Side-chain replacements in a minibinder against RecO

The target is the bacterial DNA repair protein RecO: MTEHYTEAFVLDKSDFREHDGMVRLYTEELGKISARARGLKKILSKSSAHLEPFNFVRVRLMHMKSGYFQIIDVLPHHEISVRDKKKSTRHCGVLLAMAEFIDRMTRELHPDQYLWHIIKRLAEVEVDEATMYRFLLKAFGFDPQYATCNACACASVAHFLHDDHGFYCAECASKTGANAVSLV

The starting minibinder is: MSIAEIIKELKQAKRELREAIRIVREEMREAERRGGSRRERRRLRYILYDLIFDLDLAIIYIEAYEKELAQ

Modelled complex:
């Protein structure tokens, strides 16, 4: 068993049994992990309030011999979480989209210090969704600036499709009907 | 200055900002090779990451202004 103390960004929270939850976190130390949170569903749990998606936290984790993670303690990230209450509704929506995108695009236990920095800066600077996706895609190695449409090869890319990690112009993306994020 | 001349200057500014980003990335690689204390390496890395982020953001704002001028 190994203890970890790390900053983290909450990606997702789901139920586990009657009183517990499973939480996916992007952590500075470990990258993306899934962790069990005991008692998360109890009314008035402090952990429940801190572990909502797009929150920043400091967590104490136990890595069990069986291989899973358990959250032992959670505190709000003082510098970021105190400011969350003053963020606009639009910015909160961008951060939620960011959490969903990071969760989709990352694999577990693959820490990336540059990605972590980008996540923290995007919580700090209010930008639109397209800008957020451009920053994240650059961090993932898919720079939109040099991309061409996978269908027609034009340089006017407007979408990134999750399924093939490909860029598409607006016209070609509309024809696919596929699950995509907008870069414009 | 004409709109065409302004757009030309903005494109040049973007090229210079992209070159600055390349230089900062090279400095990050050189600094990691030089070593040093773990605390000093982390501090420098964050300064350089902040610089890259701000340069990229400036390019995005220039692009937004170019679109405004092209109307």
């Amino acid at each position: 068993m190994t203890e970890h103390y790390t900053e983290a960004f909450v990606l997702d929270k789901s139920d586990f049994r009657e009183h517990d939850g499973m939480v996916r976190l992007y952590t500075e130390e470990l990258g993306k992990i899934s962790a069990r949170a005991r008692g998360l569903k109890k009314i008035l749990s402090k952990s429940s309030a801190h572990l909502e998606p797009f929150n920043f936290v400091r967590v104490r984790l136990m890595h069990m011999k069986s291989g899973y993670f358990q959250i032992i303690d959670v505190l709000p990230h003082h510098e970021i979480s105190v400011r969350d209450k003053k963020k606009s509704t639009r910015h909160c929506g961008v951060l939620l989209a960011m959490a969903e995108f990071i969760d989709r695009m990352t694999r577990e236990l693959h820490p990336d210090q540059y990605l972590w920095h980008i996540i923290k800066r995007l919580a700090e600077v209010e930008v639109d969704e397209a800008t957020m996706y451009r920053f994240l895609l650059k961090a993932f190695g898919f720079d939109p600036q040099y991309a061409t449409c996978n269908a027609c090869a034009c340089a006017s890319v407007a979408h990134f499709l999750h399924d093939d990690h490909g860029f598409y112009c607006a016209e070609c993306a509309s024809k696919t009907g596929a699950n995509a994020v907008s870069l414009v | 200055m004409s709109i065409a001349e302004i757009i030309k200057e903005l494109k040049q500014a973007k090229r210079e900002l992209r070159e600055a980003i390349r230089i900062v990335r090279e400095e990050m690689r050189e600094a990691e090779r030089r070593g040093g204390s773990r605390r000093e390496r982390r501090r420098l890395r964050y300064i350089l990451y902040d610089l890259i982020f701000d340069l990229d953001l400036a390019i995005i704002y220039i692009e937004a202004y170019e679109k405004e001028l092209a109307q």

All structures and changes in binding described here come from prediction, not measurement.

The first candidate carries D56→I, in the binder's second helix, where the aspartate lies against target F135 and forms a salt bridge with target K138. Predicted binding is essentially unchanged. The isoleucine touches both residues but cannot pair with the charge, and elsewhere binder R18 loses its hold on target Q145 and binder F53 its contact with target I118. Nonpolar packing may roughly repay these losses. The starting design remains the parent sequence, the one on which further replacements are made.

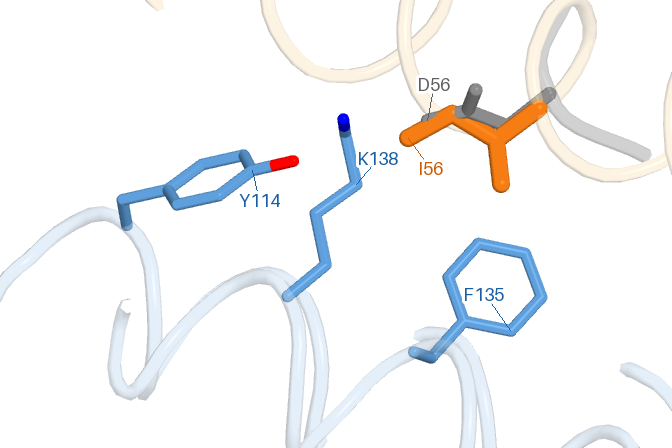
D56→I beside target Y114, F135 and K138, with the old side chain in gray, the new one in orange and target residues in blue. In every panel, a dashed line is a polar contact in that particular model; only those that persist from model to model count as bonds in the text.

The next candidate combines R25→F and F53→Q. R25, in the first helix, only grazes target Y114, whereas F53, in the second, sits among target I118, R121, L122 and F135. The result is a large predicted loss, with no reliable placement of the binder. Taking an aromatic ring out of a mostly hydrophobic pocket is the likelier cause, though this pair alone cannot separate the two effects.

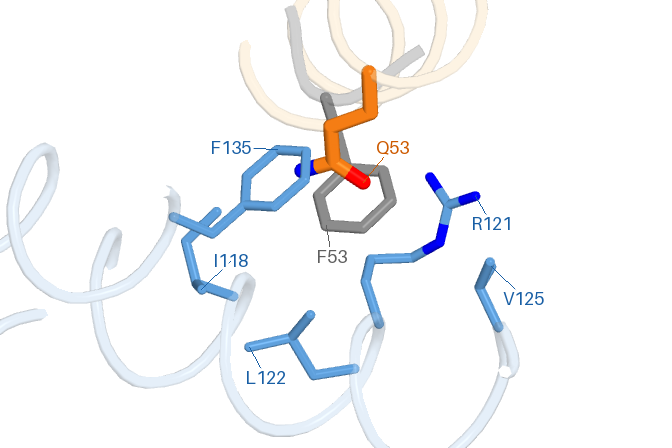
F53→Q laid onto the parent's pose, with target I118, R121, L122, V125 and F135.

D54→R and D56→W together replace two acidic residues of the second helix. D54 pairs with target R121, while D56 pairs with target K138 and touches F135. The combination is expected to reduce affinity sharply, and it yields no trustworthy complex. Giving up two salt bridges while adding a positive charge and a bulky ring may be too much for this basic stretch of RecO.

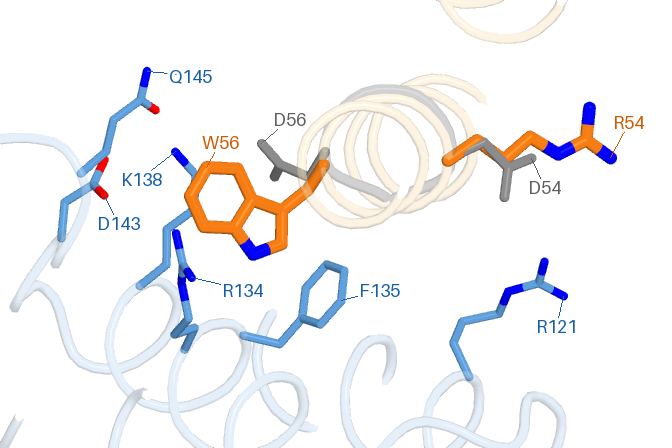
D54→R and D56→W, with target residues including R121, R134, F135 and K138.

Another candidate pairs R45→M with F53→W. In the parent sequence, R45 reaches from the second helix to hydrogen-bond with target Q113, and F53 occupies the pocket around target L122 and F135. The modelled interaction gets far weaker, and the binder's position becomes uncertain. Methionine cannot reproduce the arginine's hydrogen bond, and tryptophan may be too large for the pocket; either or both could be responsible.

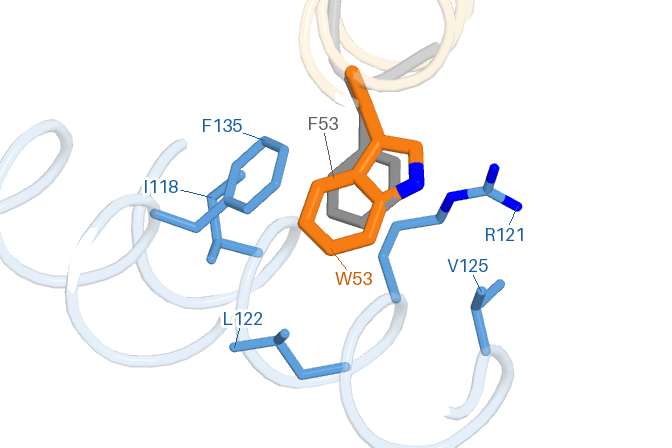
F53→W among target I118, R121, L122, V125 and F135.

D50→H comes next, along with F53→T. D50, a helical turn from the pocket-filling F53, makes a hydrogen bond to target H117 and a salt bridge to target R121. This candidate is predicted to impair binding severely, leaving no dependable structure to inspect. Histidine lacks the negative charge, and threonine is small and a poor helix former, so the binder plausibly loses a charge pair and hydrophobic packing at once.

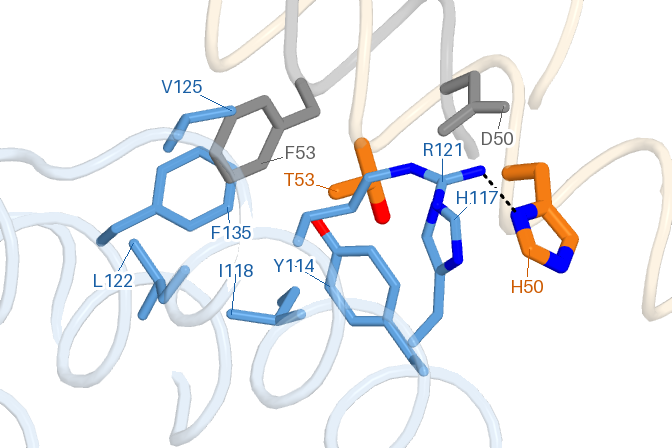
D50→H and F53→T, with target residues including H117, I118, R121 and F135.

Y49→W changes a single residue of the second helix, a tyrosine that rests across target Q113, Y114 and H117. The replacement is expected to enhance affinity. Tryptophan meets the same target residues, so the gain does not come from a new partner. More likely the broader indole ring covers this patch more fully, sheltering more surface against the target's tyrosine and histidine rings. W49 is carried forward into the parent sequence.

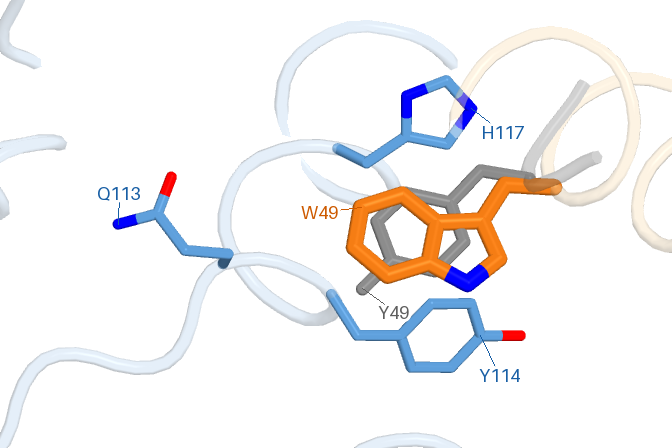
Y49→W against target Q113, Y114 and H117.

On that background, L57→Y replaces a second-helix leucine that leans on target F135. It is predicted to diminish binding greatly, and no convincing bound arrangement emerges. The space beside F135 may suit a compact aliphatic group and leave no room for a long, rigid ring with a polar tip. Leucine stays.

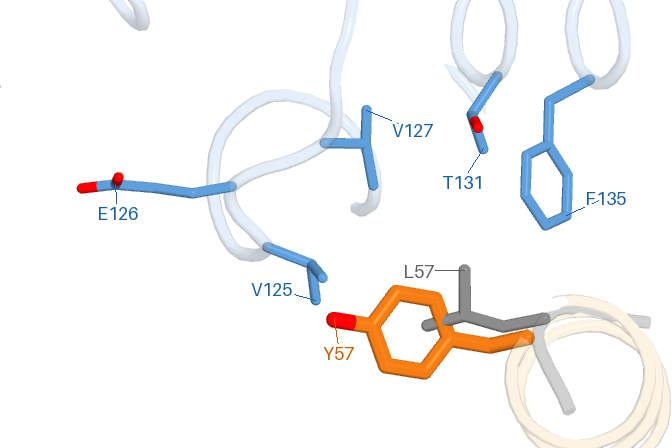
L57→Y near target V125, E126, V127, T131 and F135.

F53→Y adds just a hydroxyl to the ring lodged among target I118, R121, L122 and F135. A large predicted loss follows, and the binder can no longer be placed with confidence. Since nothing else changes, the effect belongs to position 53. Presumably the hydroxyl either crowds the pocket or is buried without a hydrogen-bond partner, which is costly for a group that must shed water to enter.

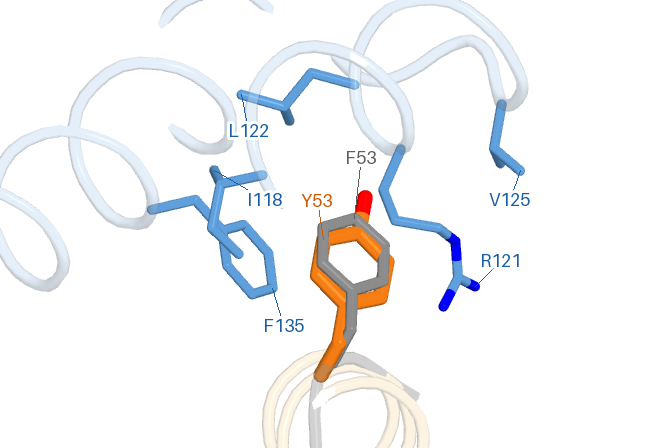
F53→Y with target I118, R121, L122, V125 and F135.

L57→I exchanges the leucine beside target F135 for its isomer. The modelled interaction gets weaker, though less drastically than with tyrosine. Isoleucine still touches F135, so the contacts alone do not explain the drop. Branching closer to the backbone may give a less snug fit or suit the helix less well. The parent sequence keeps L57.

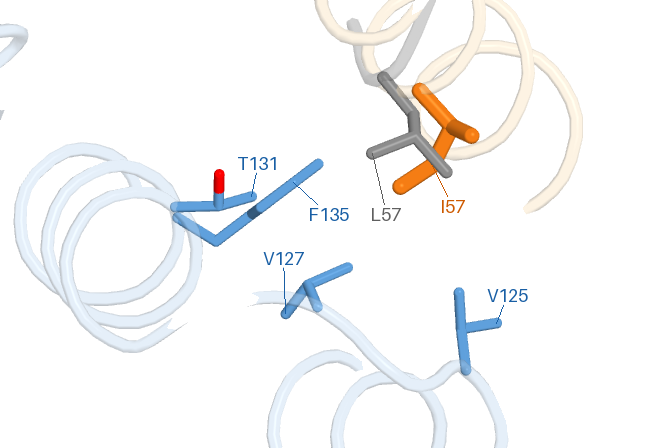
L57→I beside target V125, V127, T131 and F135.

D54→E lengthens by one methylene the acid that pairs with target R121. Expected affinity stays about level. Glutamate makes the same salt bridge, and the flexible arginine can probably meet a carboxylate at either distance. With nothing gained, D54 is retained.

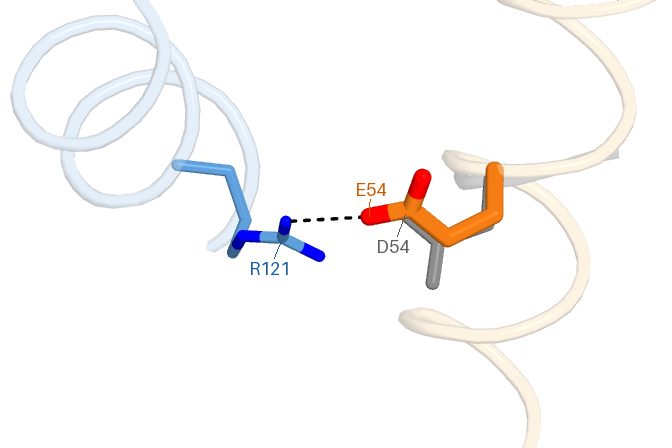
D54→E next to target R121.

F53→Q is now made on its own, removing the ring that contacts target I118, R121, L122 and F135. This is predicted to impair binding heavily, with no well-defined complex. Glutamine has reasonable reach, but its polar amide is probably a poor substitute for a flat hydrophobic face. The result suggests that F53→Q would suffice to explain the earlier loss alongside R25→F, although the effect of R25→F alone remains unknown.

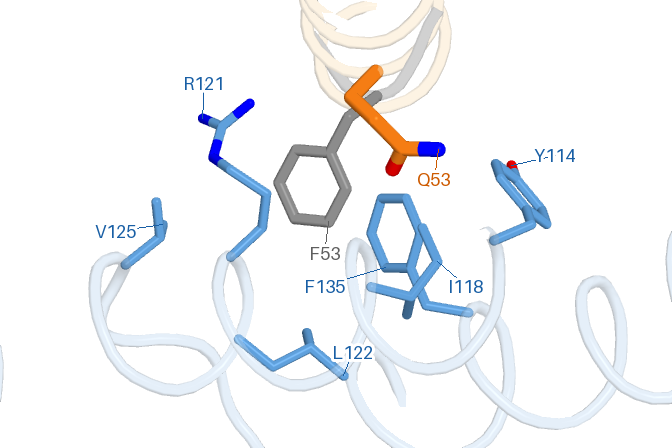
F53→Q superimposed on the parent's pose, with target Y114, I118, R121, L122, V125 and F135.

The following candidate joins I52→T to F53→Y. Binder I52 makes only glancing contact with target Y114, while its neighbour F53 points into the hydrophobic pocket. The pair is expected to reduce affinity greatly, and the binding geometry is unresolved. Tyrosine at 53 already causes a large predicted loss by itself, so all we learn about threonine at 52 is that it offers no rescue.

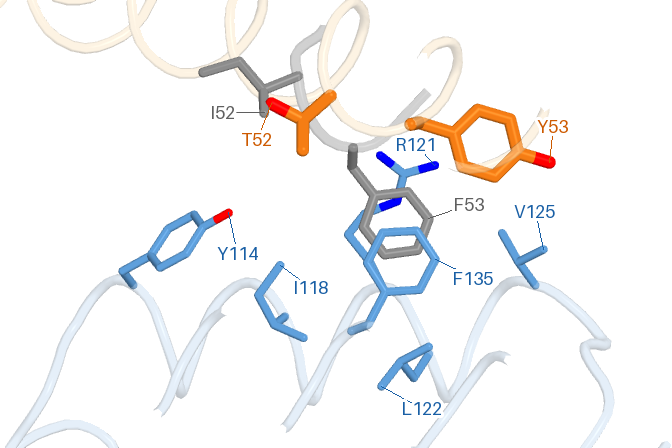
I52→T and F53→Y laid onto the parent's pose, with target residues including Y114, I118, L122 and F135.

L57→E puts an acid in place of the leucine that contacts target F135. Modelled binding becomes much weaker, and no credible pose is found. A carboxylate would probably have to give up water against a largely nonpolar surface, with little in return. Taken with tyrosine and isoleucine, this suggests that position 57 needs both hydrophobicity and a particular shape.

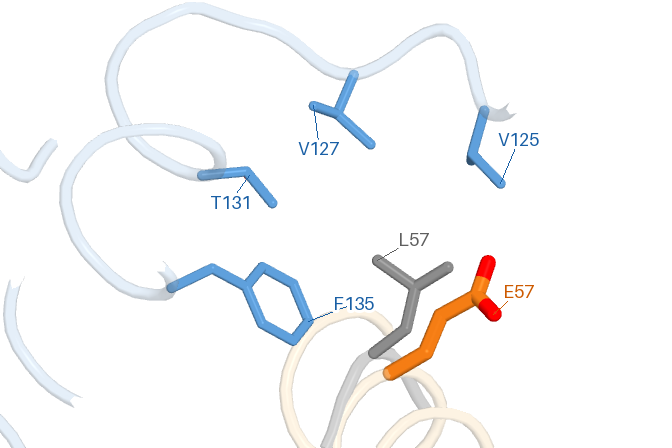
L57→E overlaid on the parent's pose, with target V125, V127, T131 and F135.

D54→R, this time alone, reverses the charge of a residue salt-bridged to target R121. There is no appreciable predicted change. The new arginine sits close to the like charge of R121, and binder F53 loses contact with target I118, so the contacts would suggest a penalty. Perhaps the site is exposed enough for water to screen the repulsion, while binder D50 still pairs with R121. The earlier loss with D54→R and D56→W thus points toward the tryptophan or the combination, although that candidate had Y49. The parent sequence is unchanged.

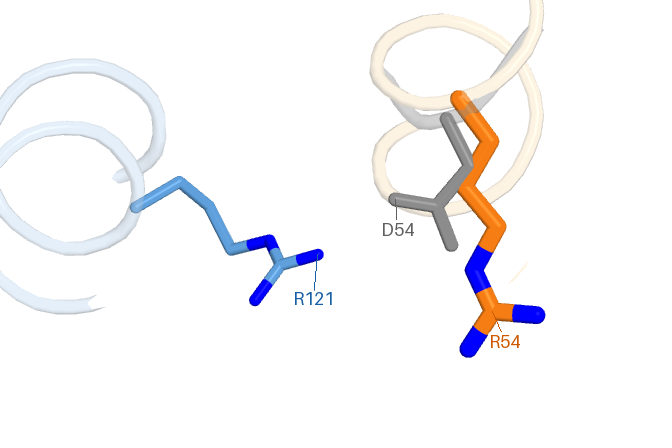
D54→R next to target R121.

I52→F enlarges the second-helix residue that just brushes target Y114. The replacement is predicted to diminish binding severely. Without a reliable complex, the contacts give no explanation, but the ring might collide with the target or disturb the packing of the binder's own helices. A residue that makes little contact does not necessarily have room to grow, and I52 stays.

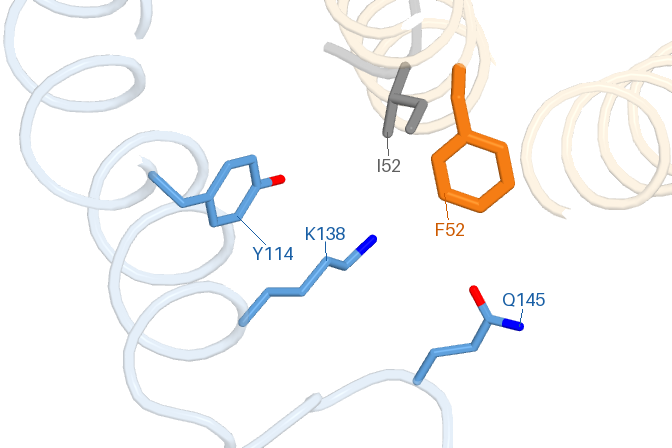
I52→F laid onto the parent's pose, with target Y114, K138 and Q145.

Y46→N shortens a second-helix side chain that rests against target H117 in the parent sequence, having hydrogen-bonded to target E28 in the starting design. The outcome is a predicted gain. Asparagine keeps the contact with H117, and the other differences are distant. Binder K14 gains a hydrogen bond to target Q145, binder K14 and R18 both approach the like charge of target K138, and binder E63 loses a salt bridge to target R134. These mixed changes do not clearly account for the gain, though a smaller residue may let the binder settle a little differently. N46 joins W49 in the parent sequence.

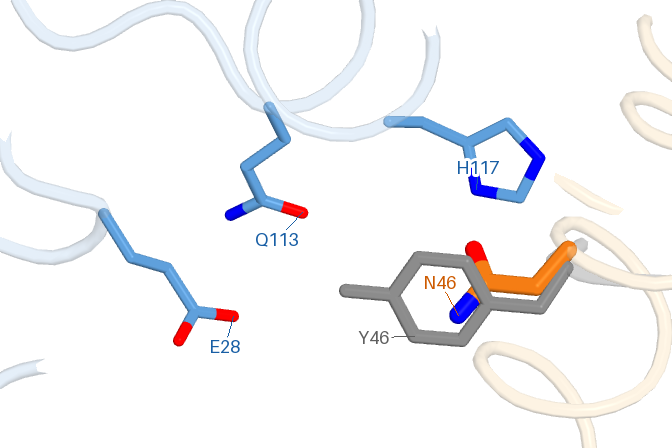
Y46→N with target E28, Q113 and H117.

A13→I in the first helix is combined with R39→A in the second; neither original residue has a persistent contact with RecO. This candidate is predicted to improve binding. The new side chains make no steady target contact either, but binder R42 gains a salt bridge to target E28. Binder K14 and R18 are no longer close to target K138, and K14 gives up its hydrogen bond to target Q145. The effect is presumably indirect: isoleucine might firm up the binder's internal packing, while alanine favors a helix and removes a charge from an arginine-rich stretch. Neither can be credited separately, and both are carried forward.

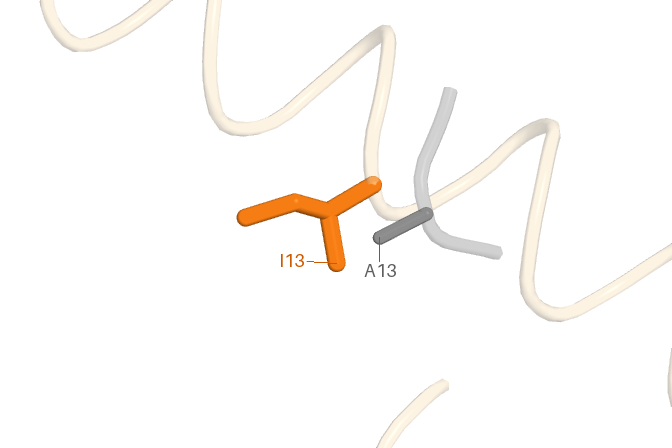
A13→I with the previous binder laid onto the new pose, and no target residue near enough to be drawn.

The best design carries A13→I, R39→A, Y46→N and Y49→W. It is predicted to bind far better than the starting design, with a confidently modelled interface, and its sequence is: MSIAEIIKELKQIKRELREAIRIVREEMREAERRGGSRAERRRLRNILWDLIFDLDLAIIYIEAYEKELAQ

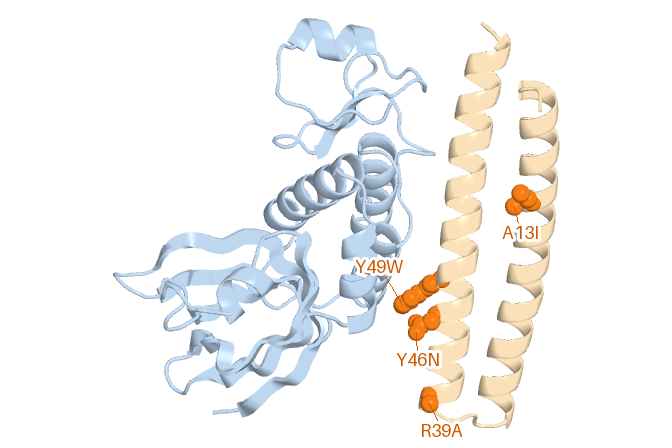
The whole final complex, with RecO in pale blue, the binder in pale orange and the side chains that differ from the start as orange spheres.

The predictions favor a binder that presents one helix to RecO, with a closely fitted hydrophobic centre. Binder position 53 wants phenylalanine, which in the best design contacts target I118, R121, L122, V125 and F135. Tyrosine and glutamine each bring a large predicted loss there, as do the paired replacements containing tryptophan or threonine. Position 57 favors leucine against target F135 over isoleucine, and strongly over tyrosine or glutamate. Position 49 is where a larger ring pays, with tryptophan spanning target Q113, Y114 and H117, whereas position 52 is better left as isoleucine than enlarged to phenylalanine, and position 46 favors asparagine over tyrosine.

Around that centre, the favored design complements the target's polar groups. Binder D50 engages target H117 and R121, and binder D54, D56 and E63 pair with target R121, K138 and R134 respectively, the last bridge being present again in the final model. Binder R42 and R45 reach target E28 and Q113, and binder I60 lies against target R134, though none of these three is tested alone. Not every salt bridge is needed for predicted affinity: position 54 accepts glutamate or arginine, and position 56 accepts isoleucine, but R54 together with W56 should be avoided. Overall, the predictions favor preserving F53 and L57, keeping polar groups and extra bulk out of their sites, and seeking gains at the edge of the interface and in the supporting helices.